# Shaping a Minibinder Against a RelE/StbE Toxin

The target was an mRNA interferase of the RelE/StbE family from Pseudomonadota, possibly a single domain of the protein. Its binding site combined an N-terminal strand with neighbouring helices and loops, presenting hydrophobic side chains bordered by charged ones.

Target sequence: MPYELDFAESAAREWGKLDSTVKRQFAKKPTERLENPHVPSSRLHDMKDCYKIKLRASGYRLVYRVEDRTVTVFVIAVGKREKNRVYVDAQDR

Starting binder, 88 residues: MTVEEVFERAEKARKTMKEVSKDTDPKFALLIMILRKLMRRIEEVAEELKEATDPKEIERVKEKLNNTINKFFALYDIYAFRKAEAEQ

This is the structural model for those sequences.
């Protein structure tokens, strides 16, 4: 059963600033995640039910939270890695 | 961003939603429903902005509208790229 996809307001703003190539790369990678969003190797240990998707070539990362009660993948941060900056931003959301 | 620019973004969202609404594929029904709910919210906030007269209220509602439009287009990007992939 595919999960629904939603964005925090700040994450949607960050998403809008990405160029189209980065957006396409993120959109294709999360398709598999929406079917199976609990990915142990991507889990963020400091944030309950949160996971990351990395774009190795560009250094961009996307952080999402899985809300099983609502069957929702909730994107909480998107950005270029700046030594944990994207994870710190996600914690405040 | 000016009020006029935000209204232009809302019009782009409206045109986009008209095209999305033509899609009857049940695989995308949930995404389309979410996009439609966001479009309804965009229209509500856009009307609120047209009625606002206090400068602080105008700025607050403008930001709210812009944030809602941002979420709409983020979800639309996901819908569109998934749709294109499915048609391969």
């Amino acid at each position: 059963m595919p999960y629904e996809l939603d964005f925090a307001e700040s994450a949607a703003r960050e998403w809008g600033k990405l160029d189209s190539t980065v957006k396409r790369q993120f959109a294709k990678k999360p398709t598999e995640r929406l079917e199976n969003p609990h990915v142990p190797s991507s889990r963020l240990h400091d944030m309950k039910d949160c996971y990351k998707i990395k774009l190795r070539a560009s250094g961009y990362r996307l952080v999402y939270r899985v809300e099983d009660r609502t069957v929702t993948v909730f994107v909480i941060a998107v950005g270029k890695r700046e030594k944990n900056r994207v994870y710190v931003d996600a914690q405040d959301r | 961003m000016t009020v006029e620019e935000v209204f232009e973004r809302a019009e782009k969202a409206r045109k986009t939603m008209k095209e999305v609404s033509k899609d009857t594929d049940p695989k995308f029904a949930l995404l389309i429903m979410i996009l439609r709910k966001l479009m309804r919210r965009i229209e509500e906030v856009a009307e609120e902005l047209k009625e606002a007269t206090d400068p602080k209220e105008i700025e607050r509602v403008k930001e709210k509208l812009n944030n809602t439009i941002n979420k709409f287009f983020a979800l639309y990007d996901i819908y569109a790229f998934r749709k294109a992939e499915a048609e391969q």

All structures and binding effects described here were computed, and only experiments could confirm them. Each trial mutated the best design so far, called the incumbent. At the start, binder helix 3 made most of the contacts, including those with target Leu5, Phe7 and Trp15, while helix 2 touched target Glu4.

## The contact face of helix 3

Trial 1 made N67Y, replacing an asparagine that rested against target Glu9. No effect on affinity was predicted, and the starting design remained the incumbent. Tyrosine touched the same glutamate, so its larger ring apparently found little extra to use.

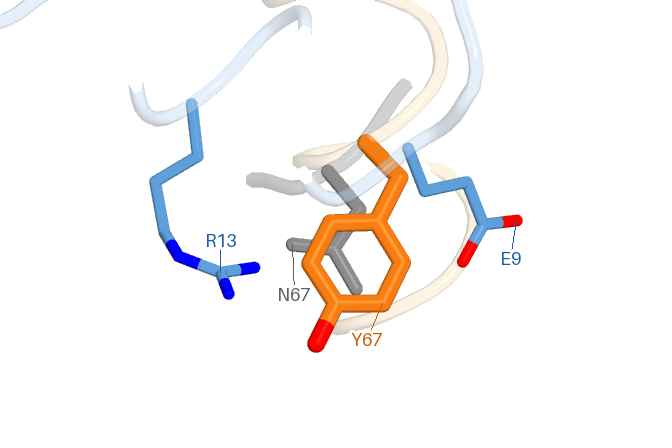
N67Y near target Glu9 and Arg13, with the old side chain gray, the new one orange and target residues blue. Only one of the repeated predictions is pictured each time, with dashes for its possible hydrogen bonds; the text follows the consensus of the predictions, so the two can differ.

Trial 2 introduced A74K where alanine lay against target Phe7 and Trp15. The variant's predicted affinity came out far behind the incumbent's. No reliable bound arrangement emerged, probably because a long, charged side chain could not fit against these rings.

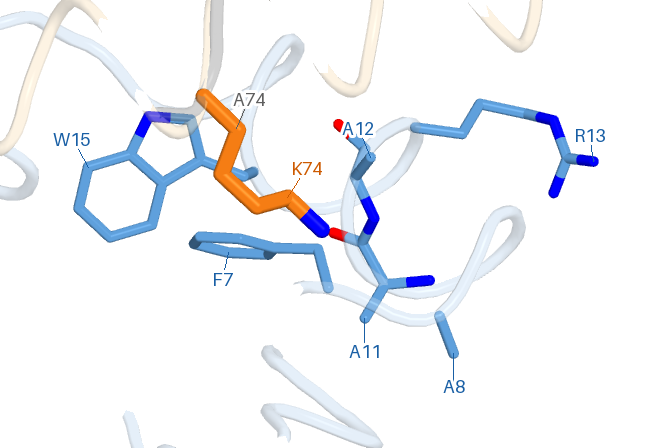
A74K laid onto the earlier design's pose, near target Phe7, Ala12 and Trp15.

Trial 3 paired L75I, at a contact with target Leu5 and Phe7, with F81L, at a contact with target Lys23, Arg24 and Ala27. Modelled binding improved, and both mutations were carried forward. Each new residue kept the old partners. A better fit of shapes was plausible, but the contacts did not explain the gain or assign it to either mutation.

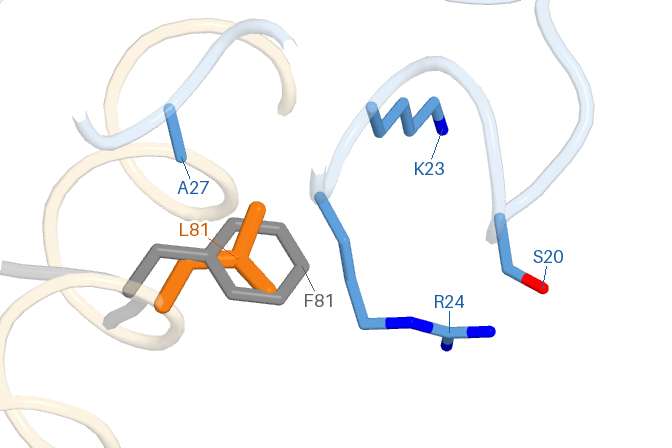
F81L beside target Lys23, Arg24 and Ala27.

Trial 4 tested N67K, at an asparagine that now hydrogen-bonded to target Glu9. The variant was predicted to rank below the incumbent as a binder and was dropped. Lysine formed a salt bridge with that glutamate, while binder Lys71 lost contact with it. The new charge pair may not have repaid the cost of shedding water and restraining a flexible side chain.

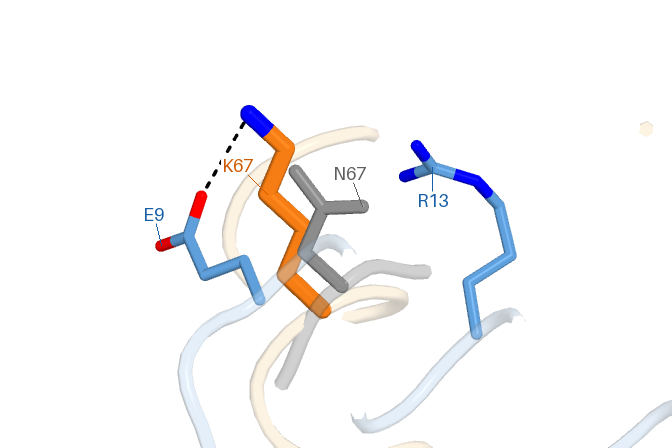
N67K beside target Glu9 and Arg13.

In trial 5, D77W replaced an aspartate that hydrogen-bonded to target Trp15 and formed a salt bridge with target Lys23. In computed binding, the variant greatly underperformed the incumbent. Tryptophan touched both residues but made neither polar interaction. Their loss probably outweighed the salt bridges gained elsewhere, although the added bulk may also have hurt.

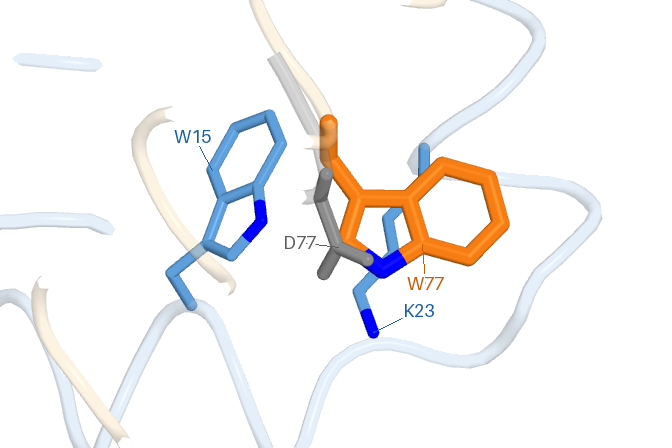
D77W beside target Trp15 and Lys23.

Trial 6 combined K27L, K71V and L81Q. Binder Lys27 had grazed target Met1, Lys71 had touched target Glu9, and Leu81 had lain against target Lys23, Arg24 and Ala27. With these mutations, predicted affinity fell. Leu27 made no lasting contact, Val71 met target Phe7 and Ala12, and both Gln81 and binder Asp77 lost their packing against target Lys23. Poorer cover for that lysine's hydrocarbon stem was one possible cause, but no mutation was tested alone.

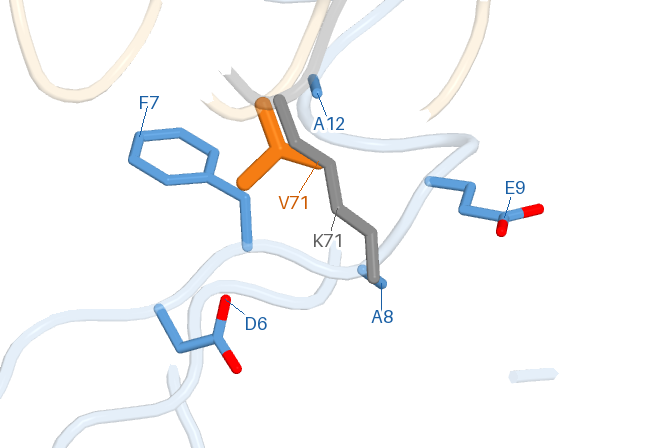
K71V near target Asp6, Phe7, Glu9 and Ala12.

Trial 7 joined A74M, at the alanine touching target Phe7, Ala12 and Trp15, with E85Q, at a glutamate paired with target Lys28. The predicted effect on affinity was severely detrimental. The binder could not be placed with confidence. As with lysine at position 74, crowding seemed likely, though removing the glutamate's charge could have contributed.

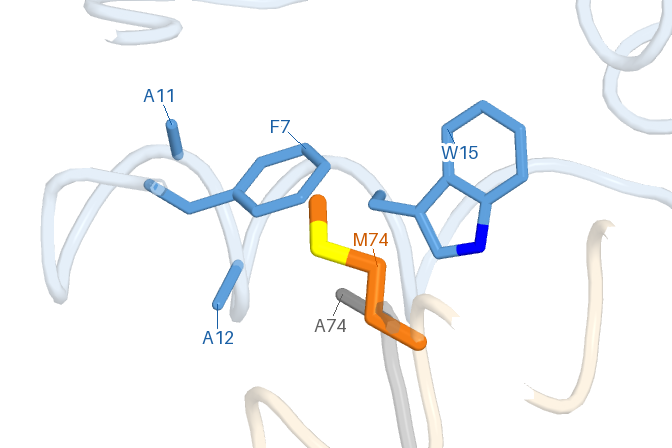
A74M among target Phe7, Ala11, Ala12 and Trp15.

## Along the target's N-terminal strand

Trial 8 made I75R and L81F, where isoleucine touched target Leu5 and Phe7 and leucine touched target Lys23, Arg24 and Ala27. Set against the incumbent, the variant came out behind in computed affinity. Both positions kept their partners, and Arg75 added salt bridges to target Glu4 and Asp6 and a hydrogen bond to the backbone of target Leu5. Binder Leu30, however, lost contact with target Glu4. Placing a charge against hydrophobic residues may have cost more than the new bonds returned, although Phe81 could have shared the blame.

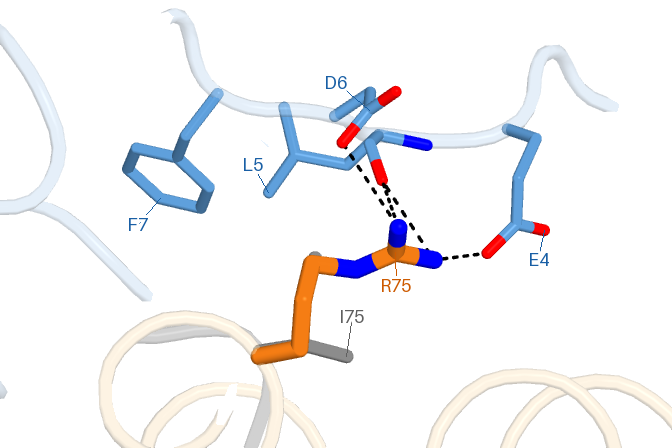
I75R along target Glu4, Leu5, Asp6 and Phe7.

Trial 9 altered helix 2 with L30H, M33S and I42L. Of the original residues, only Leu30 consistently touched the target, at Glu4. Predicted binding improved, and the triple mutant became the incumbent. His30 lay along target Pro2, Tyr3 and Glu4 and hydrogen-bonded to the tyrosine's backbone, while Ser33 and Leu42 made no persistent contact. Binder Lys71 also gained a salt bridge to target Asp6 and, along with Ile78, reached target Phe7. Closer engagement of the strand probably helped, whichever mutation produced it.

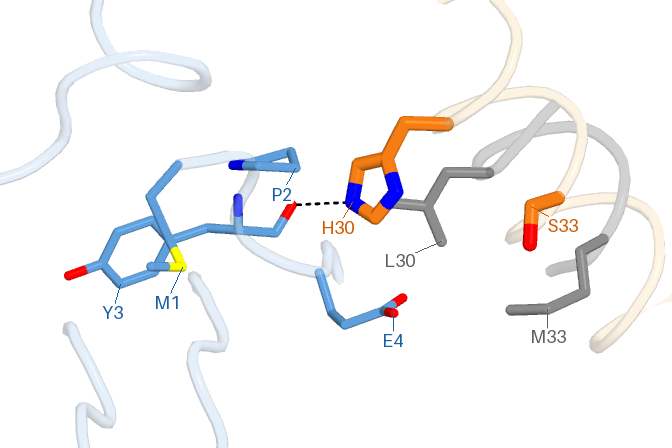
L30H and M33S with target Met1, Pro2, Tyr3 and Glu4.

Trial 10 made the reversions H30L and L81F, replacing that histidine and the leucine beside target Lys23, Arg24 and Ala27. The variant was predicted to rank alongside the incumbent, which was retained. Leu30 lacked the backbone hydrogen bond, while Phe81 additionally reached target Ser20. Either the bond mattered little or the two changes offset each other.

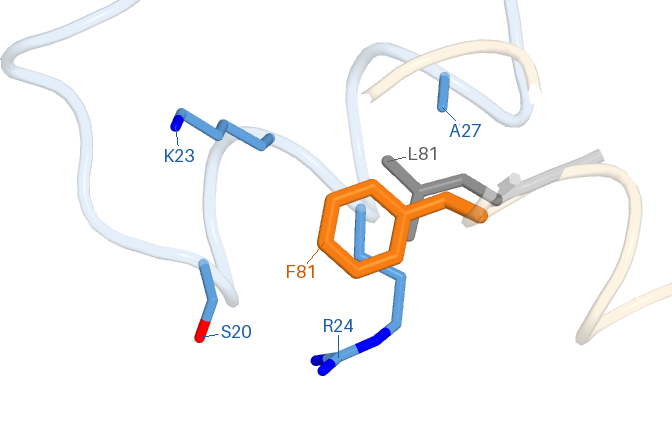
L81F beside target Ser20, Lys23, Arg24 and Ala27.

## The aromatic centre and the outer surface

Trial 11 combined A74L, L81M and R82H. The alanine had touched target Phe7 and Trp15, the leucine target Lys23, Arg24 and Ala27, and the arginine target Thr31. The variant's modelled binding fell far short of the incumbent's. Those contacts survived and Leu74 added target Ala12, but binder Asn70, Lys71 and Asp77 each lost packing. This suggested that extra bulk at position 74 wedged the helix away, although the other mutations could not be cleared.

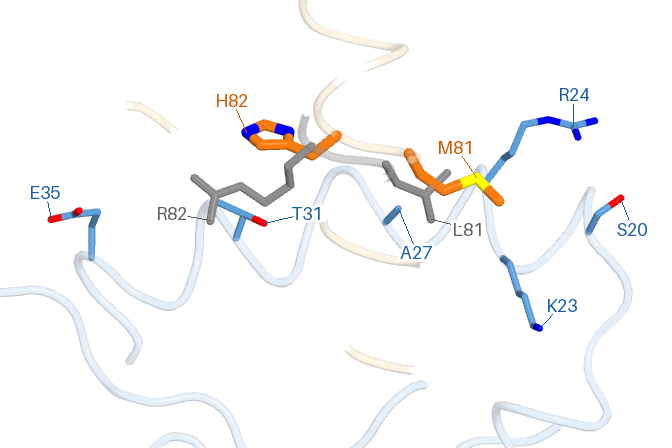
L81M and R82H near target Lys23, Arg24, Ala27 and Thr31.

Trial 12 made A74F and D77W, replacing the alanine against target Phe7 and Trp15 and the aspartate bonded to target Trp15 and Lys23. Predicted affinity fell steeply. No dependable model of the complex emerged, consistent with crowding at position 74 compounding the loss of the aspartate.

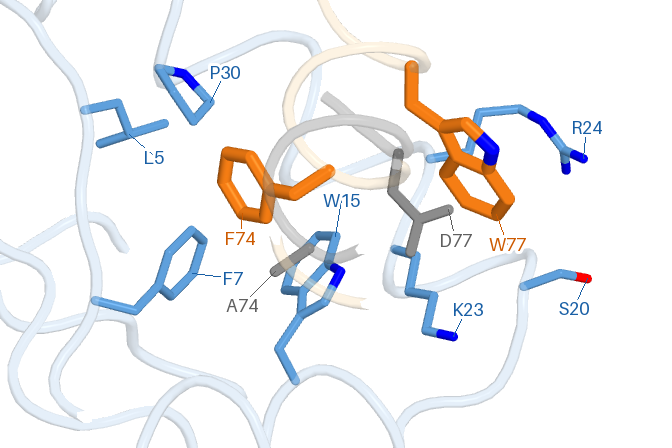
A74F and D77W near target Phe7, Trp15 and Lys23.

Trial 13 tested E47Q, at a helix 2 glutamate with no stable target contact. The computed effect on affinity was negligible, and the mutation was not kept. Glutamine also stayed clear of the target, which probably explained the result.

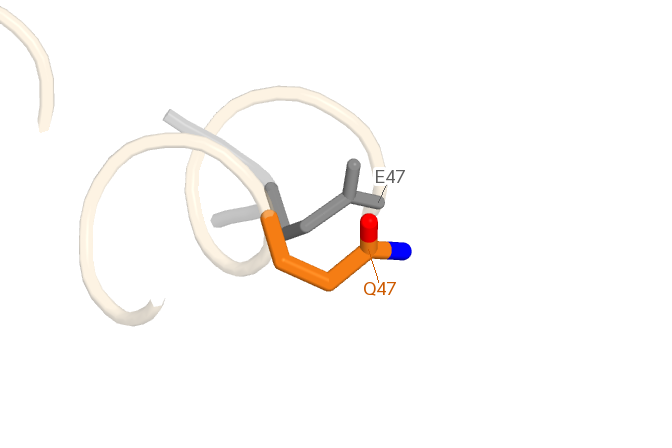
E47Q, with no target residue close enough to be drawn.

Trial 14 introduced I78L where isoleucine touched target Phe7 and Trp15. The variant came out ahead in predicted affinity and became the incumbent. Leucine kept both aromatic partners and reached target Pro30 and Thr31. Nearby, binder Leu81 gained target Trp15, Arg82 moved from target Thr31 to Lys28, and Glu85 hydrogen-bonded to that lysine's backbone. Moving the side chain's branch one carbon outward apparently improved the fit without adding volume.

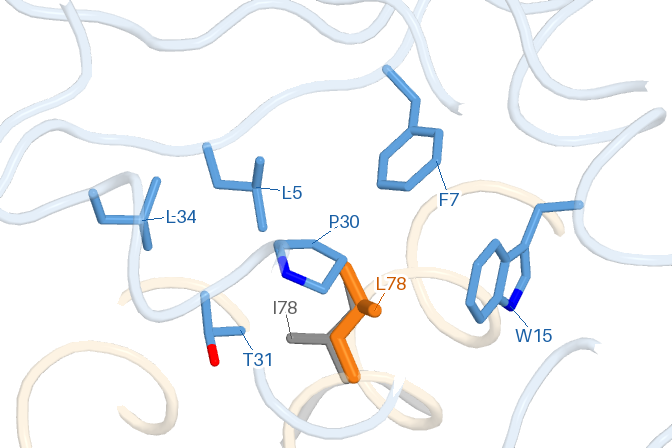
I78L among target Phe7, Trp15, Pro30 and Thr31.

## The flanks of the interface

Trial 15 paired K37Q, at a lysine salt-bridged to target Glu4, with I75V, at the isoleucine against target Leu5 and Phe7. Modelled binding held, and the incumbent stayed. Gln37 only brushed the glutamate and Val75 lost target Leu5, but binder His30 and Ile34 picked up those respective partners, perhaps compensating.

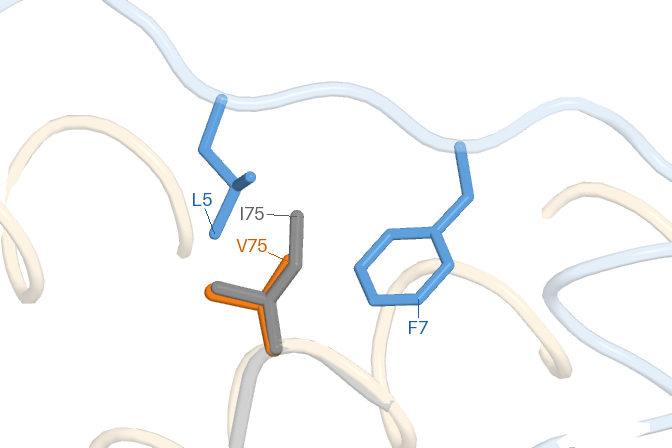
I75V beside target Leu5 and Phe7.

Trial 16 made H30Y and L81Q. The histidine had touched target Pro2 and bonded to the backbone of target Tyr3, while the leucine had covered target Trp15, Lys23, Arg24 and Ala27. The variant was predicted to rank far below the incumbent. Tyr30 hydrogen-bonded to the target backbone from Pro2 to Glu4, but Gln81 lost target Trp15 and Lys23, and binder Glu85 lost its backbone bond. As in trial 6, a polar residue at position 81 was a plausible but unproven cause.

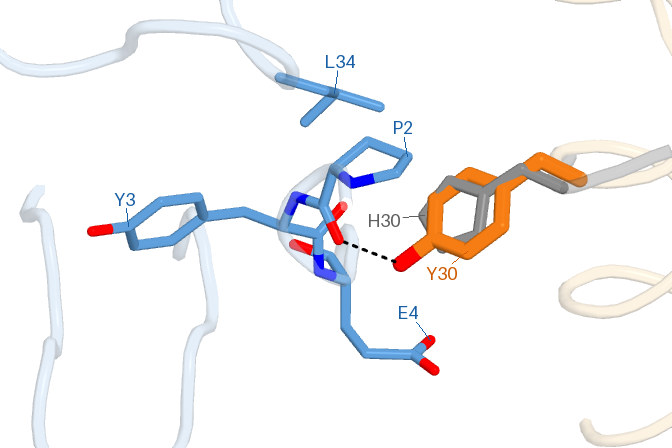
H30Y near target Pro2, Tyr3, Glu4 and Leu34.

## The interface as a whole

The best design came from trial 14 and carried L30H, M33S, I42L, L75I, I78L and F81L. Its predicted binding was far better than that of the starting design, and its interface was modelled with confidence.

Final sequence: MTVEEVFERAEKARKTMKEVSKDTDPKFAHLISILRKLMRRLEEVAEELKEATDPKEIERVKEKLNNTINKFFAIYDLYALRKAEAEQ

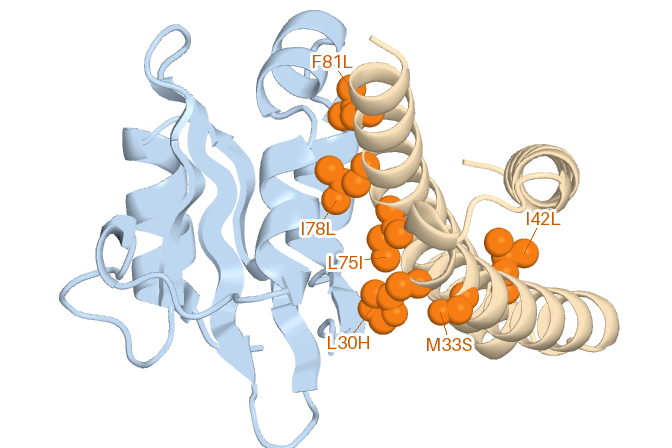
The final complex, with the target pale blue, the binder pale orange and side chains that differ from the start as orange spheres.

The predictions favored a binder whose helix 3 fitted closely against target Phe7 and Trp15. This called for a small alanine at position 74, an aspartate at 77 to engage target Trp15 and Lys23, and leucine in preference to isoleucine at 78. Around these, they favored hydrophobic side chains, such as isoleucine at 75 and leucine at 81. Binder His30, Lys37 and Lys71 added polar contacts along the target's N-terminal segment, though the first two appeared replaceable in the combinations tried.

The predictions argued against larger residues at 74, tryptophan at 77 and lysine at 67 and, less certainly, against arginine at 75 and glutamine at 81. Extra hydrogen bonds and salt bridges did not by themselves improve modelled binding, whereas a small change of shape in the hydrophobic centre did.